Scientist: How does an antibody grip a surface where acidic side chains, costly to strip of water, lie among exposed hydrophobic ones? That is the problem posed by this carrier domain-containing protein from Amycolatopsis pithecellobii.

The target is: MVNQTKQISEADAIRSWLRQQISQHTDRSLDLLENDVPLSSYGMDSISAISLAVEIEERYGLELDTDTLWEYRTIDRLVQLLTTLTPA

The starting Fv is: VH: EVQLVQSGAEVKKPGSSVKVSCKASGYNITHNAMHWVRQAPGQSLEWIGYIHPRIGKIDYNQKFKNRATLTVDNPTNTAYMELSSLRSEDTAFYYCVNKRYSNYYWGQGTLVTVSS VL: DIQLTQSPSTLSASVGDRVTITCRASESPGEDIFSFDTWFQQKPGKAPKLLMYATSVLASGVPSRFSGSGSGTEFTLTISSLQPDDFATYYCQQSYGFRYSFGQGTKVEVK

Folding the sequences together gives this model.
């Protein structure tokens, strides 16, 4: 129960932060971002993807490359990945 | 500063195997994909495959799927590409390649010559 | 698998010429992701050198006479005024997910 509650809280925090960054990069309001839609559908381009990867590294200390970001190209998949890779 | 330093040139007989090493410095190779690319003399670049240790993903160009093996040794920060059942058309420069954001870091290349 | 085809395969040009190289993908990588479009320059006996990434962004230290454009299945590299240092072979490359594809190369040689 406690570990599951902590994981959900951490995932929610990562999701909220990602949605804010993607909103800024795409000029889309938060309520128009769907968690299961590929980022490219919101007009996110390769330059914005590079910027997002740098922001993730700065925030979470994770050495990501842009190929990883595009393999996990939806908010839901990125949250799942980052939750797994981020120390508890 | 990212650097990829590869093992030296090799001369091999047909039917044997070769294992090329790629030692990374300036980053942890388990955190990024390592790609392998070859180029026969006077020919085009040819992608062999990649390994991403942290995510647990490996994939190959179909041409090499049954002959190439990509591995990583965490303690030495070294990636390996092994190619089996060598033929004369496998004579090429073999490169390890790491992409980080916009930058591509290439090893210096390893010439593998396959001859009788 | 996405195949990249460059045109022309060989190009004869003089210093000062405008040179354009085209890279065409056999199919779109899909609506789920977009590709990273990259250009490399290679001189004999050397590893490829990054020239341009993200379709149109110059790599560090690359002269402004190089430019890029494109979208979808086609992207181009242009040299506005060819210099002696630009005689080389040029490769286009796409990355999508963790897979790479390379064009067959375009050799730019002196006329």
């Amino acid at each position: 129960m406690v570990n599951q509650t902590k994981q959900i809280s951490e995932a929610d925090a990562i999701r909220s932060w990602l949605r804010q960054q993607i909103s800024q990069h795409t000029d889309r309001s938060l309520d128009l971002l769907e968690n299961d839609v590929p980022l490219s559908s919101y007009g996110m381009d390769s330059i914005s993807a590079i910027s997002l990867a740098v922001e993730i590294e700065e925030r979470y200390g994770l050495e990501l490359d842009t190929d990883t970001l595009w393999e996990y190209r939806t908010i839901d998949r990125l949250v799942q990945l980052l939750t797994t890779l981020t120390p508890a | 500063e990212v650097q990829l330093v590869q093992s030296g040139a090799e001369v091999k007989k047909p039917g044997s195997s070769v294992k090329v090493s790629c030692k990374a410095s300036g980053y942890n190779i388990t955190h990024n994909a390592m790609h392998w690319v070859r180029q026969a003399p006077g020919q085009s670049l040819e992608w062999i495959g990649y390994i991403h240790p942290r995510i647990g993903k490996i994939d190959y160009n179909q041409k090499f799927k049954n002959r190439a093996t990509l591995t990583v040794d965490n303690p030495t920060n070294t990636a390996y590409m092994e190619l089996s059942s060598l033929r004369s058309e496998d004579t090429a420069f073999y490169y390890c390649v790491n992409k980080r954001y916009s930058n591509y870091y290439w090893g210096q290349g390893t010439l593998v010559t396959v001859s009788s | 698998d996405i195949q990249l085809t460059q045109s022309p395969s060989t190009l004869s040009a003089s210093v000062g010429d405008r040179v354009t190289i085209t890279c065409r993908a056999s199919e779109s990588p899909g609506e789920d992701i977009f590709s990273f479009d990259t250009w490399f320059q290679q001189k004999p006996g050397k590893a490829p050198k990054l020239l341009m990434y993200a379709t149109s962004v110059l790599a560090s230290g690359v002269p402004s006479r190089f430019s890029g454009s494109g979208s979808g299945t086609e992207f181009t590299l242009t040299i506005s005024s060819l210099q002696p240092d630009d005689f080389a072979t040029y490769y286009c490359q796409q990355s999508y997910g963790f897979r790479y594809s390379f064009g067959q190369g375009t050799k730019v040689e002196v006329k």

Colleague: Every structure and binding change here is a prediction, not a measurement. Numbering is sequential along each chain. I label antibody residues heavy-chain or light-chain; the rest are the target's. Each step builds on the best design so far, the reference.

Scientist: What does light-chain F34Q/F98S do? The first ring rests on S40, A49 and W70, the second on D67 and E71.

Colleague: It ranks lower than the start. Glutamine keeps only W70, and serine hydrogen-bonds to E71. Lost packing is the likely cost.

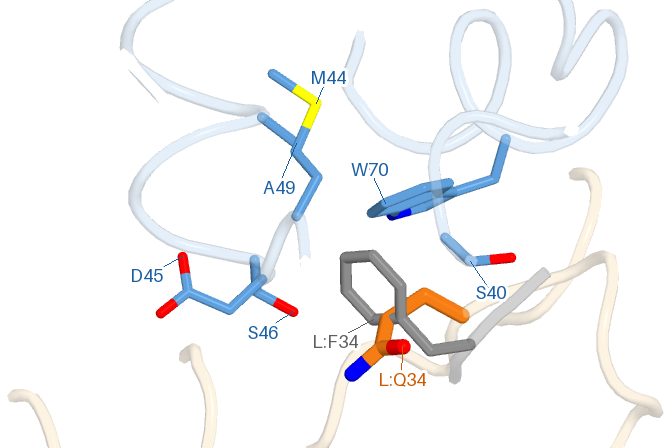
Light-chain F34Q, old side chain gray and new orange, with target S40, A49 and W70 in blue. The close-ups each come from a single predicted structure, whose polar contacts are dashed; a bond that most other predictions lack is treated as absent in the text.

Scientist: And heavy-chain N32R with light-chain I33G? The asparagine grazes E63, L64 and D65, while the isoleucine lies against W70.

Colleague: The pair is predicted to bind better and becomes the reference. Arginine forms a salt bridge with E63, and glycine just brushes S40. The charge pairing plausibly helps, though neither mutation is isolated.

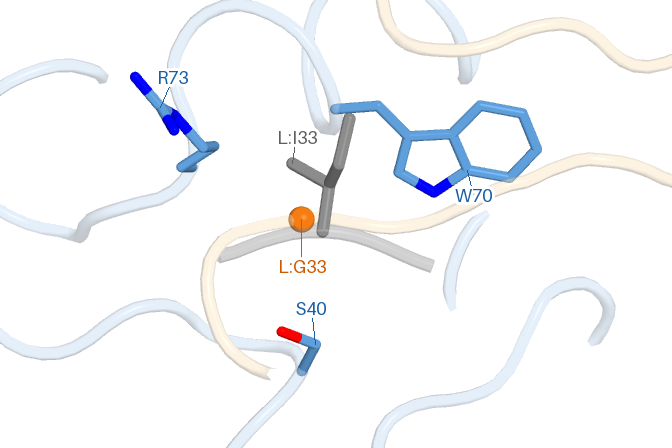
Light-chain I33G with target S40, W70 and R73.

Scientist: Light-chain D32N/F98Q replaces an aspartate skimming S40 and a ring covering D67, T68 and E71. What happens?

Colleague: The modelled interaction gets weaker. Asparagine meets R73, and glutamine hydrogen-bonds to D65 and T68. Those bonds may not repay the loss of the ring.

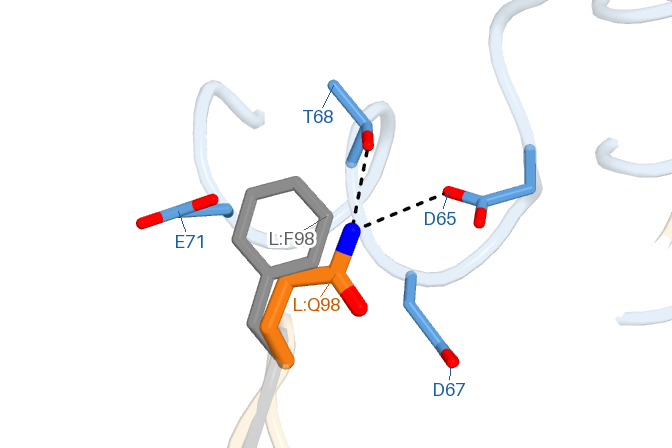
Light-chain F98Q with target D65, D67, T68 and E71.

Scientist: What about heavy-chain R100N with light-chain S95L? The arginine pairs with E57; the serine hardly reaches D67.

Colleague: It ranks about level, so the reference stays. The E57 salt bridge goes, while leucine settles against D67 and W70. Loss and gain may cancel.

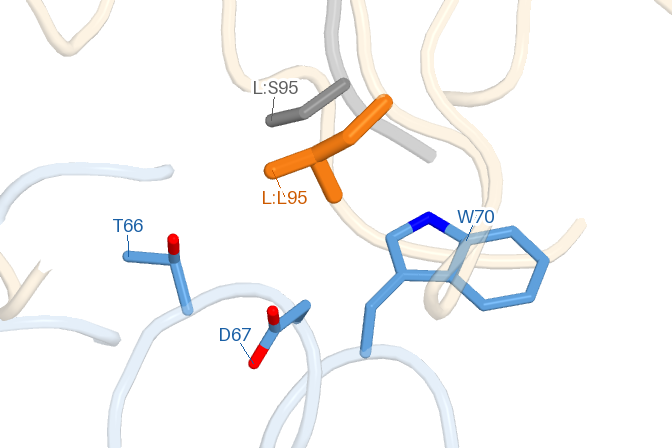
Light-chain S95L with target T66, D67 and W70.

Scientist: And light-chain D32N/V57T, where the originals only graze S40 and I47, respectively?

Colleague: Predicted binding is essentially unchanged, and neither is kept. Asparagine's backbone bonds to R73, and threonine stays marginal. This points to light-chain F98Q as the likelier culprit earlier.

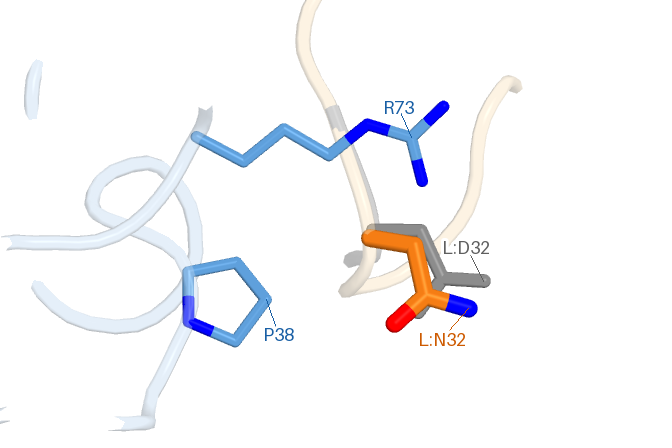
Light-chain D32N with target P38 and R73.

Scientist: How does heavy-chain Y101F with light-chain F36N fare? The tyrosine contacts A53, V54 and D65 and hydrogen-bonds to E57. The phenylalanine covers S46 and I50.

Colleague: About equally, by the model, so the reference holds. The new ring keeps the tyrosine's packing without the E57 bond, and asparagine bonds to S46. The hydroxyl seems dispensable here.

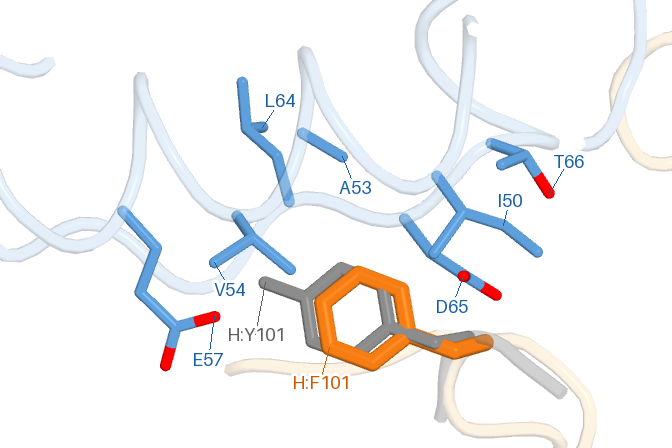
Heavy-chain Y101F with target A53, V54, E57 and D65.

Scientist: Light-chain E31D shortens a residue whose backbone bonds to S40. Does that matter?

Colleague: The ranking hardly moves, and it is not kept. That bond is lost, but neighbouring light-chain D32 gains a salt bridge with R73, perhaps compensating.

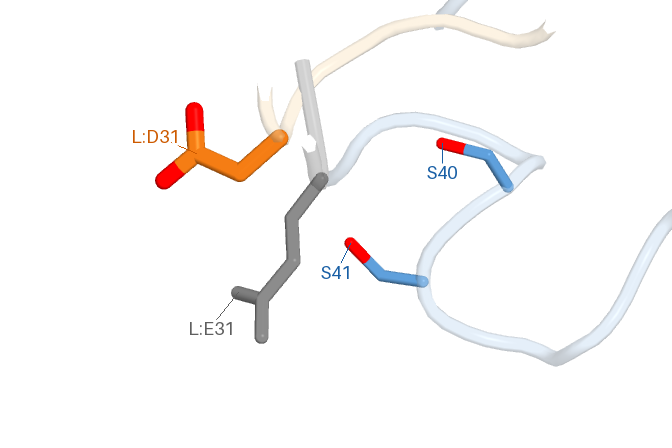
Light-chain E31D with target S40 and S41.

Scientist: What of light-chain F36D alone, replacing the ring on S46 and I50?

Colleague: It is predicted to improve binding and is carried forward. Aspartate only brushes S46 here, while heavy-chain R32 gains packing on E63 and heavy-chain R54 engages L85. The local contacts don't explain the gain; the interface may settle differently.

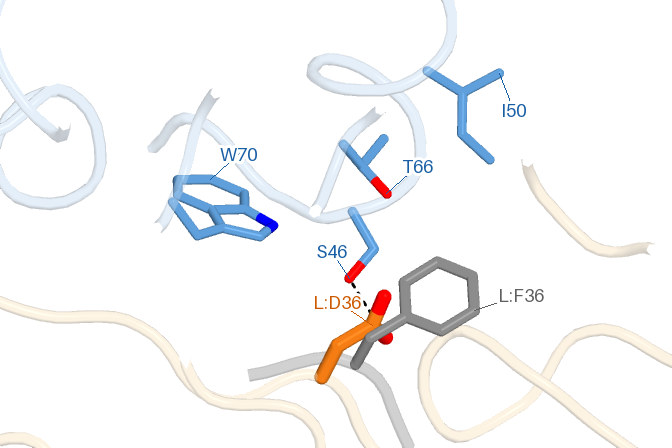
Light-chain F36D with target S46, I50, T66 and W70.

Scientist: And heavy-chain R54Q/Y101L? The arginine holds L85. The tyrosine spans I50, A53, V54, E57 and D65, bonding to E57 and the L64 backbone.

Colleague: This ranks higher and becomes the reference. Glutamine makes little contact, while leucine rests on I50 and bonds through its backbone to D65. Nearby in CDR-H3, heavy-chain K99 gains a salt bridge with D65 and a bond to T66, and heavy-chain R100 reaches the E63 backbone. A smaller side chain may let that loop fit closer, but either mutation could be responsible.

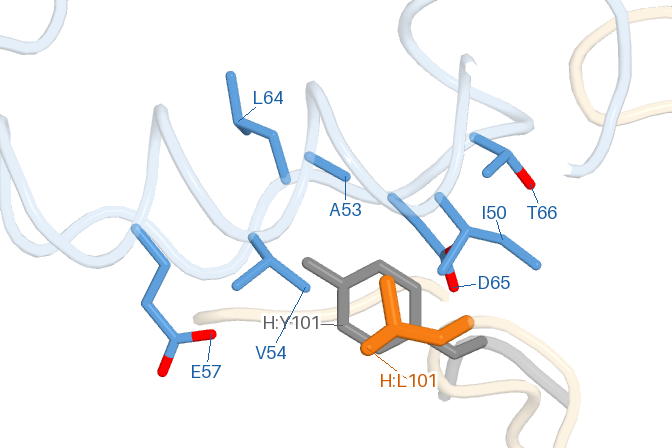
Heavy-chain Y101L with target I50, A53, V54, E57 and D65.

Scientist: Heavy-chain K57G/R100G changes a lysine on E71 and Y72, and an arginine bonded to E57 and the E63 and L64 backbones. The result?

Colleague: It is far less likely to bind, by the model. Both residues' salt bridges vanish, as does the one from heavy-chain R32 to E63. A new backbone bond to T66 apparently cannot replace so much charge pairing.

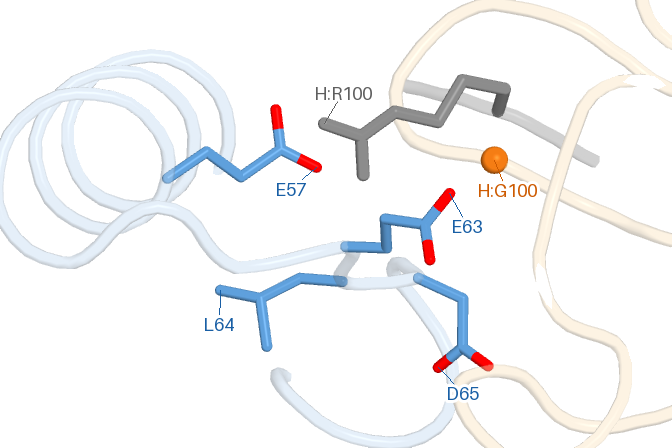
Heavy-chain R100G with target E57, E63, L64 and D65.

Scientist: What about heavy-chain Q54H with light-chain D32P? The glutamine skims L62, L64 and L85, and the aspartate's backbone bonds to R73.

Colleague: This step ranks lower. Histidine leans on L85 and proline keeps the R73 bond, but heavy-chain K99 loses its D65 salt bridge. The harm may therefore be indirect.

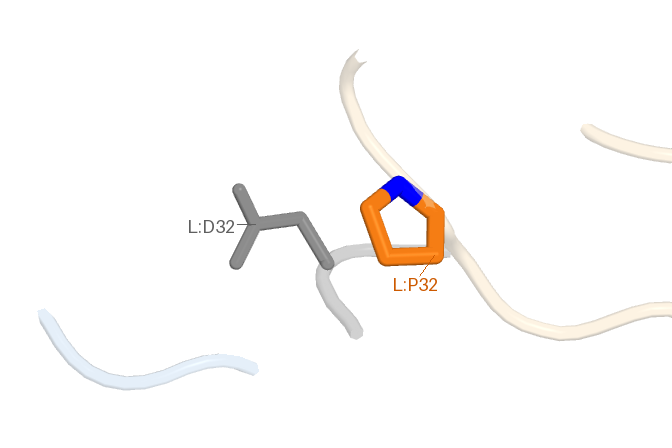
Light-chain D32P, with the old binder overlaid on the new pose and no target residue near enough to draw.

Scientist: And heavy-chain R32H with light-chain F34D? The arginine pairs with E63, and the ring lies on S40, D45 and W70.

Colleague: The modelled interaction gets much weaker. Histidine hydrogen-bonds to E63 and D65, and aspartate still meets S40 and W70, but salt bridges to E57, E63 and D65 disappear. Removing positive charge while adding negative probably suits this acidic surface poorly.

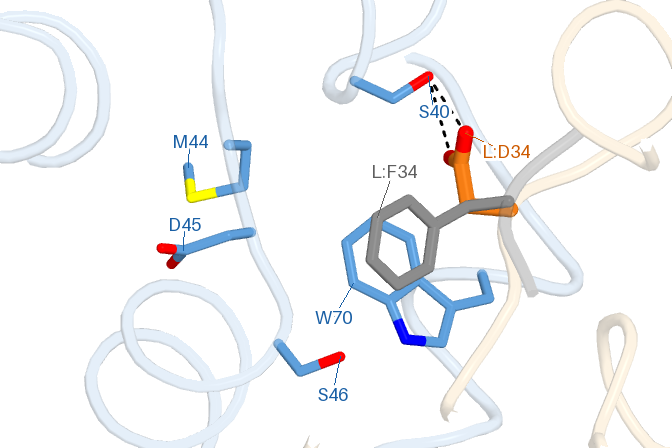
Light-chain F34D with target S40, D45 and W70.

Scientist: Light-chain G33I/Y53R alters a glycine just reaching S40 and R73, and a framework tyrosine against I50. What follows?

Colleague: It is predicted to bind far worse. The pose shifts, with isoleucine against S40, M44 and D45 and arginine finding no lasting partner. Added bulk in the loop or lost cover for I50 could be to blame.

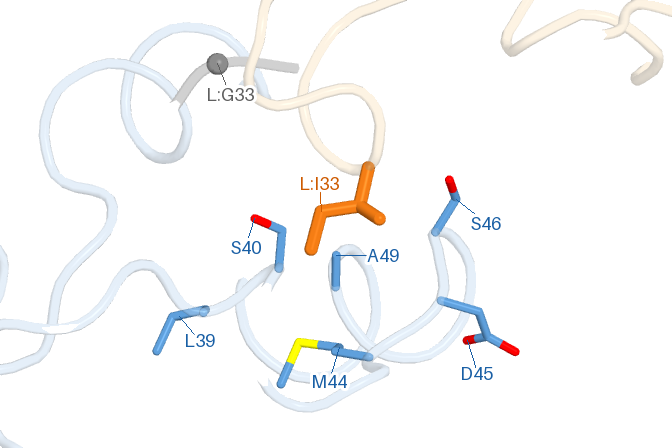
Light-chain G33I, with the old binder overlaid on the new pose, beside target S40, M44 and D45.

Scientist: How about light-chain G97R/F98L? The glycine grazes D67, W70 and E71. The phenylalanine covers D67, T68 and E71, its backbone bonding to E71.

Colleague: That ranks far lower. Arginine pairs with E71 but sits near the positive R73. Leucine keeps the packing without the backbone bond, and heavy-chain K99 loses its D65 salt bridge. Repulsion and the missing ring may both contribute.

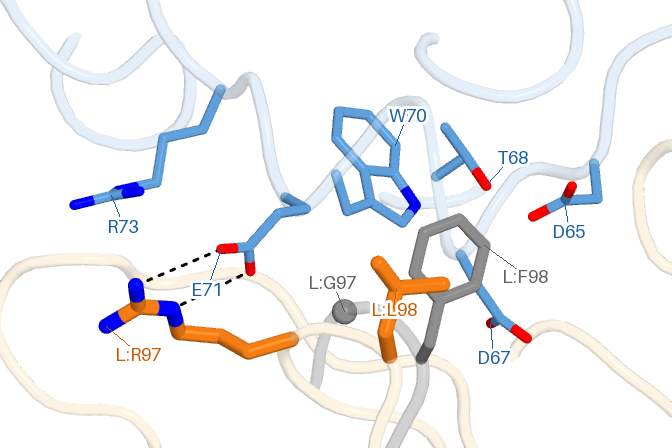
Light-chain G97R/F98L with target D67, T68, E71 and R73.

Scientist: Heavy-chain R32K swaps the arginine paired with E63 for another cation. What does the model say?

Colleague: It is predicted to impair binding greatly. Lysine touches E63 and bonds to its backbone but forms no salt bridge, and heavy-chain K99 and R100 lose bonds too. Arginine's reach and flat, branched tip probably matter beyond its charge.

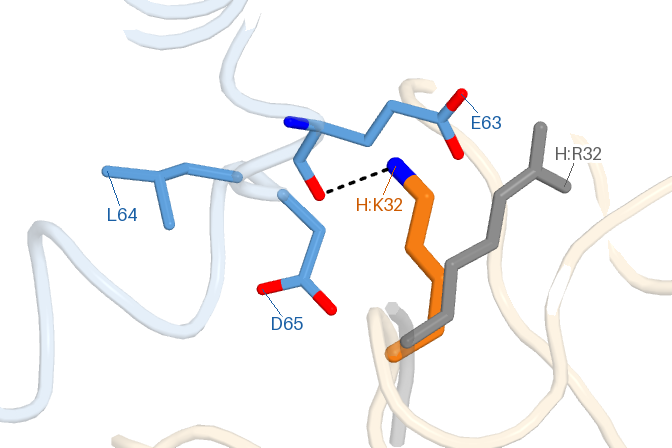
Heavy-chain R32K with target E63, L64 and D65.

Scientist: And heavy-chain Q54M with light-chain F98H? The glutamine lies loosely by L62, L64 and L85, the ring on D67, T68 and E71.

Colleague: The pair is predicted to bind worse. Methionine stays peripheral, histidine trades the packing for a hydrogen bond to E71, and heavy-chain K99 loses its bonds to D65 and T66. A polar contact again seems a poor substitute for phenylalanine.

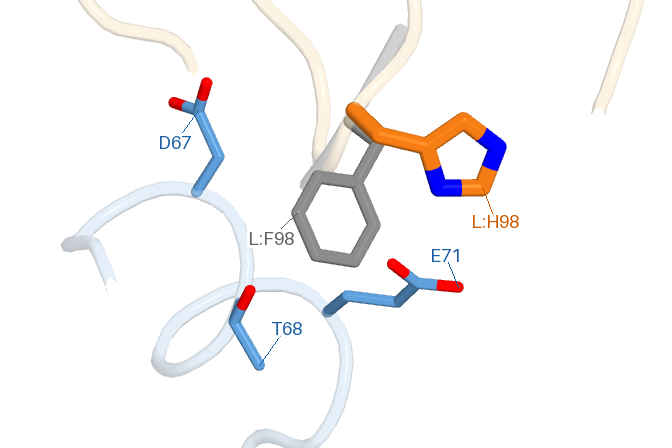
Light-chain F98H with target D67, T68 and E71.

Scientist: Which design is best overall?

Colleague: The one carrying heavy-chain N32R/R54Q/Y101L and light-chain I33G/F36D. It ranks far higher than the start, and its interface is confidently predicted.

Its sequence is: VH: EVQLVQSGAEVKKPGSSVKVSCKASGYNITHRAMHWVRQAPGQSLEWIGYIHPQIGKIDYNQKFKNRATLTVDNPTNTAYMELSSLRSEDTAFYYCVNKRLSNYYWGQGTLVTVSS VL: DIQLTQSPSTLSASVGDRVTITCRASESPGEDGFSDDTWFQQKPGKAPKLLMYATSVLASGVPSRFSGSGSGTEFTLTISSLQPDDFATYYCQQSYGFRYSFGQGTKVEVK

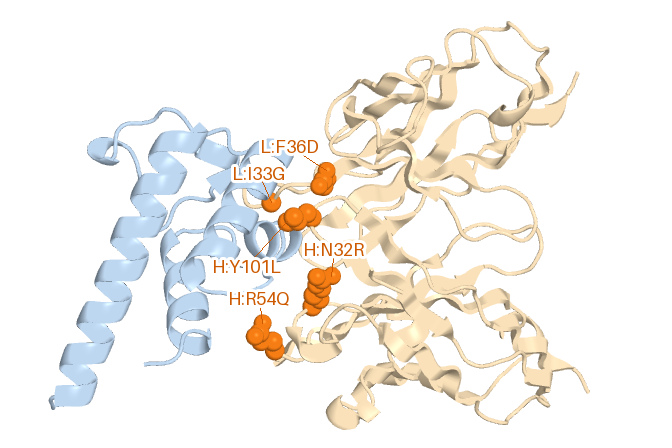
The final complex, target pale blue and binder pale orange, with side chains that differ from the start as orange spheres.

Scientist: So what does this target want from a binder?

Colleague: The predictions favor heavy-chain cations facing its acids: heavy-chain R32, specifically arginine, on E63, heavy-chain K99 on D65 and D67, heavy-chain K57 on E71, and heavy-chain R100 on E57, though one pair of mutations loses that last bridge without evident cost.

Around them, they favor hydrophobic cover: light-chain F34 on W70, light-chain F98 across D67, T68 and E71, heavy-chain I55 on Y72 and L81, and heavy-chain L101 with light-chain Y53 on I50. The case for each of those rings rests on paired mutations. Smaller residues suit two places: light-chain G33, and light-chain D36, which bonds to S46 in the final model.

They argue against stripping several salt bridges at once, exchanging those rings for polar side chains, or placing a cation beside R73. Also watch the bridge from heavy-chain K99 to D65, which many lower-ranking designs lose through mutations elsewhere.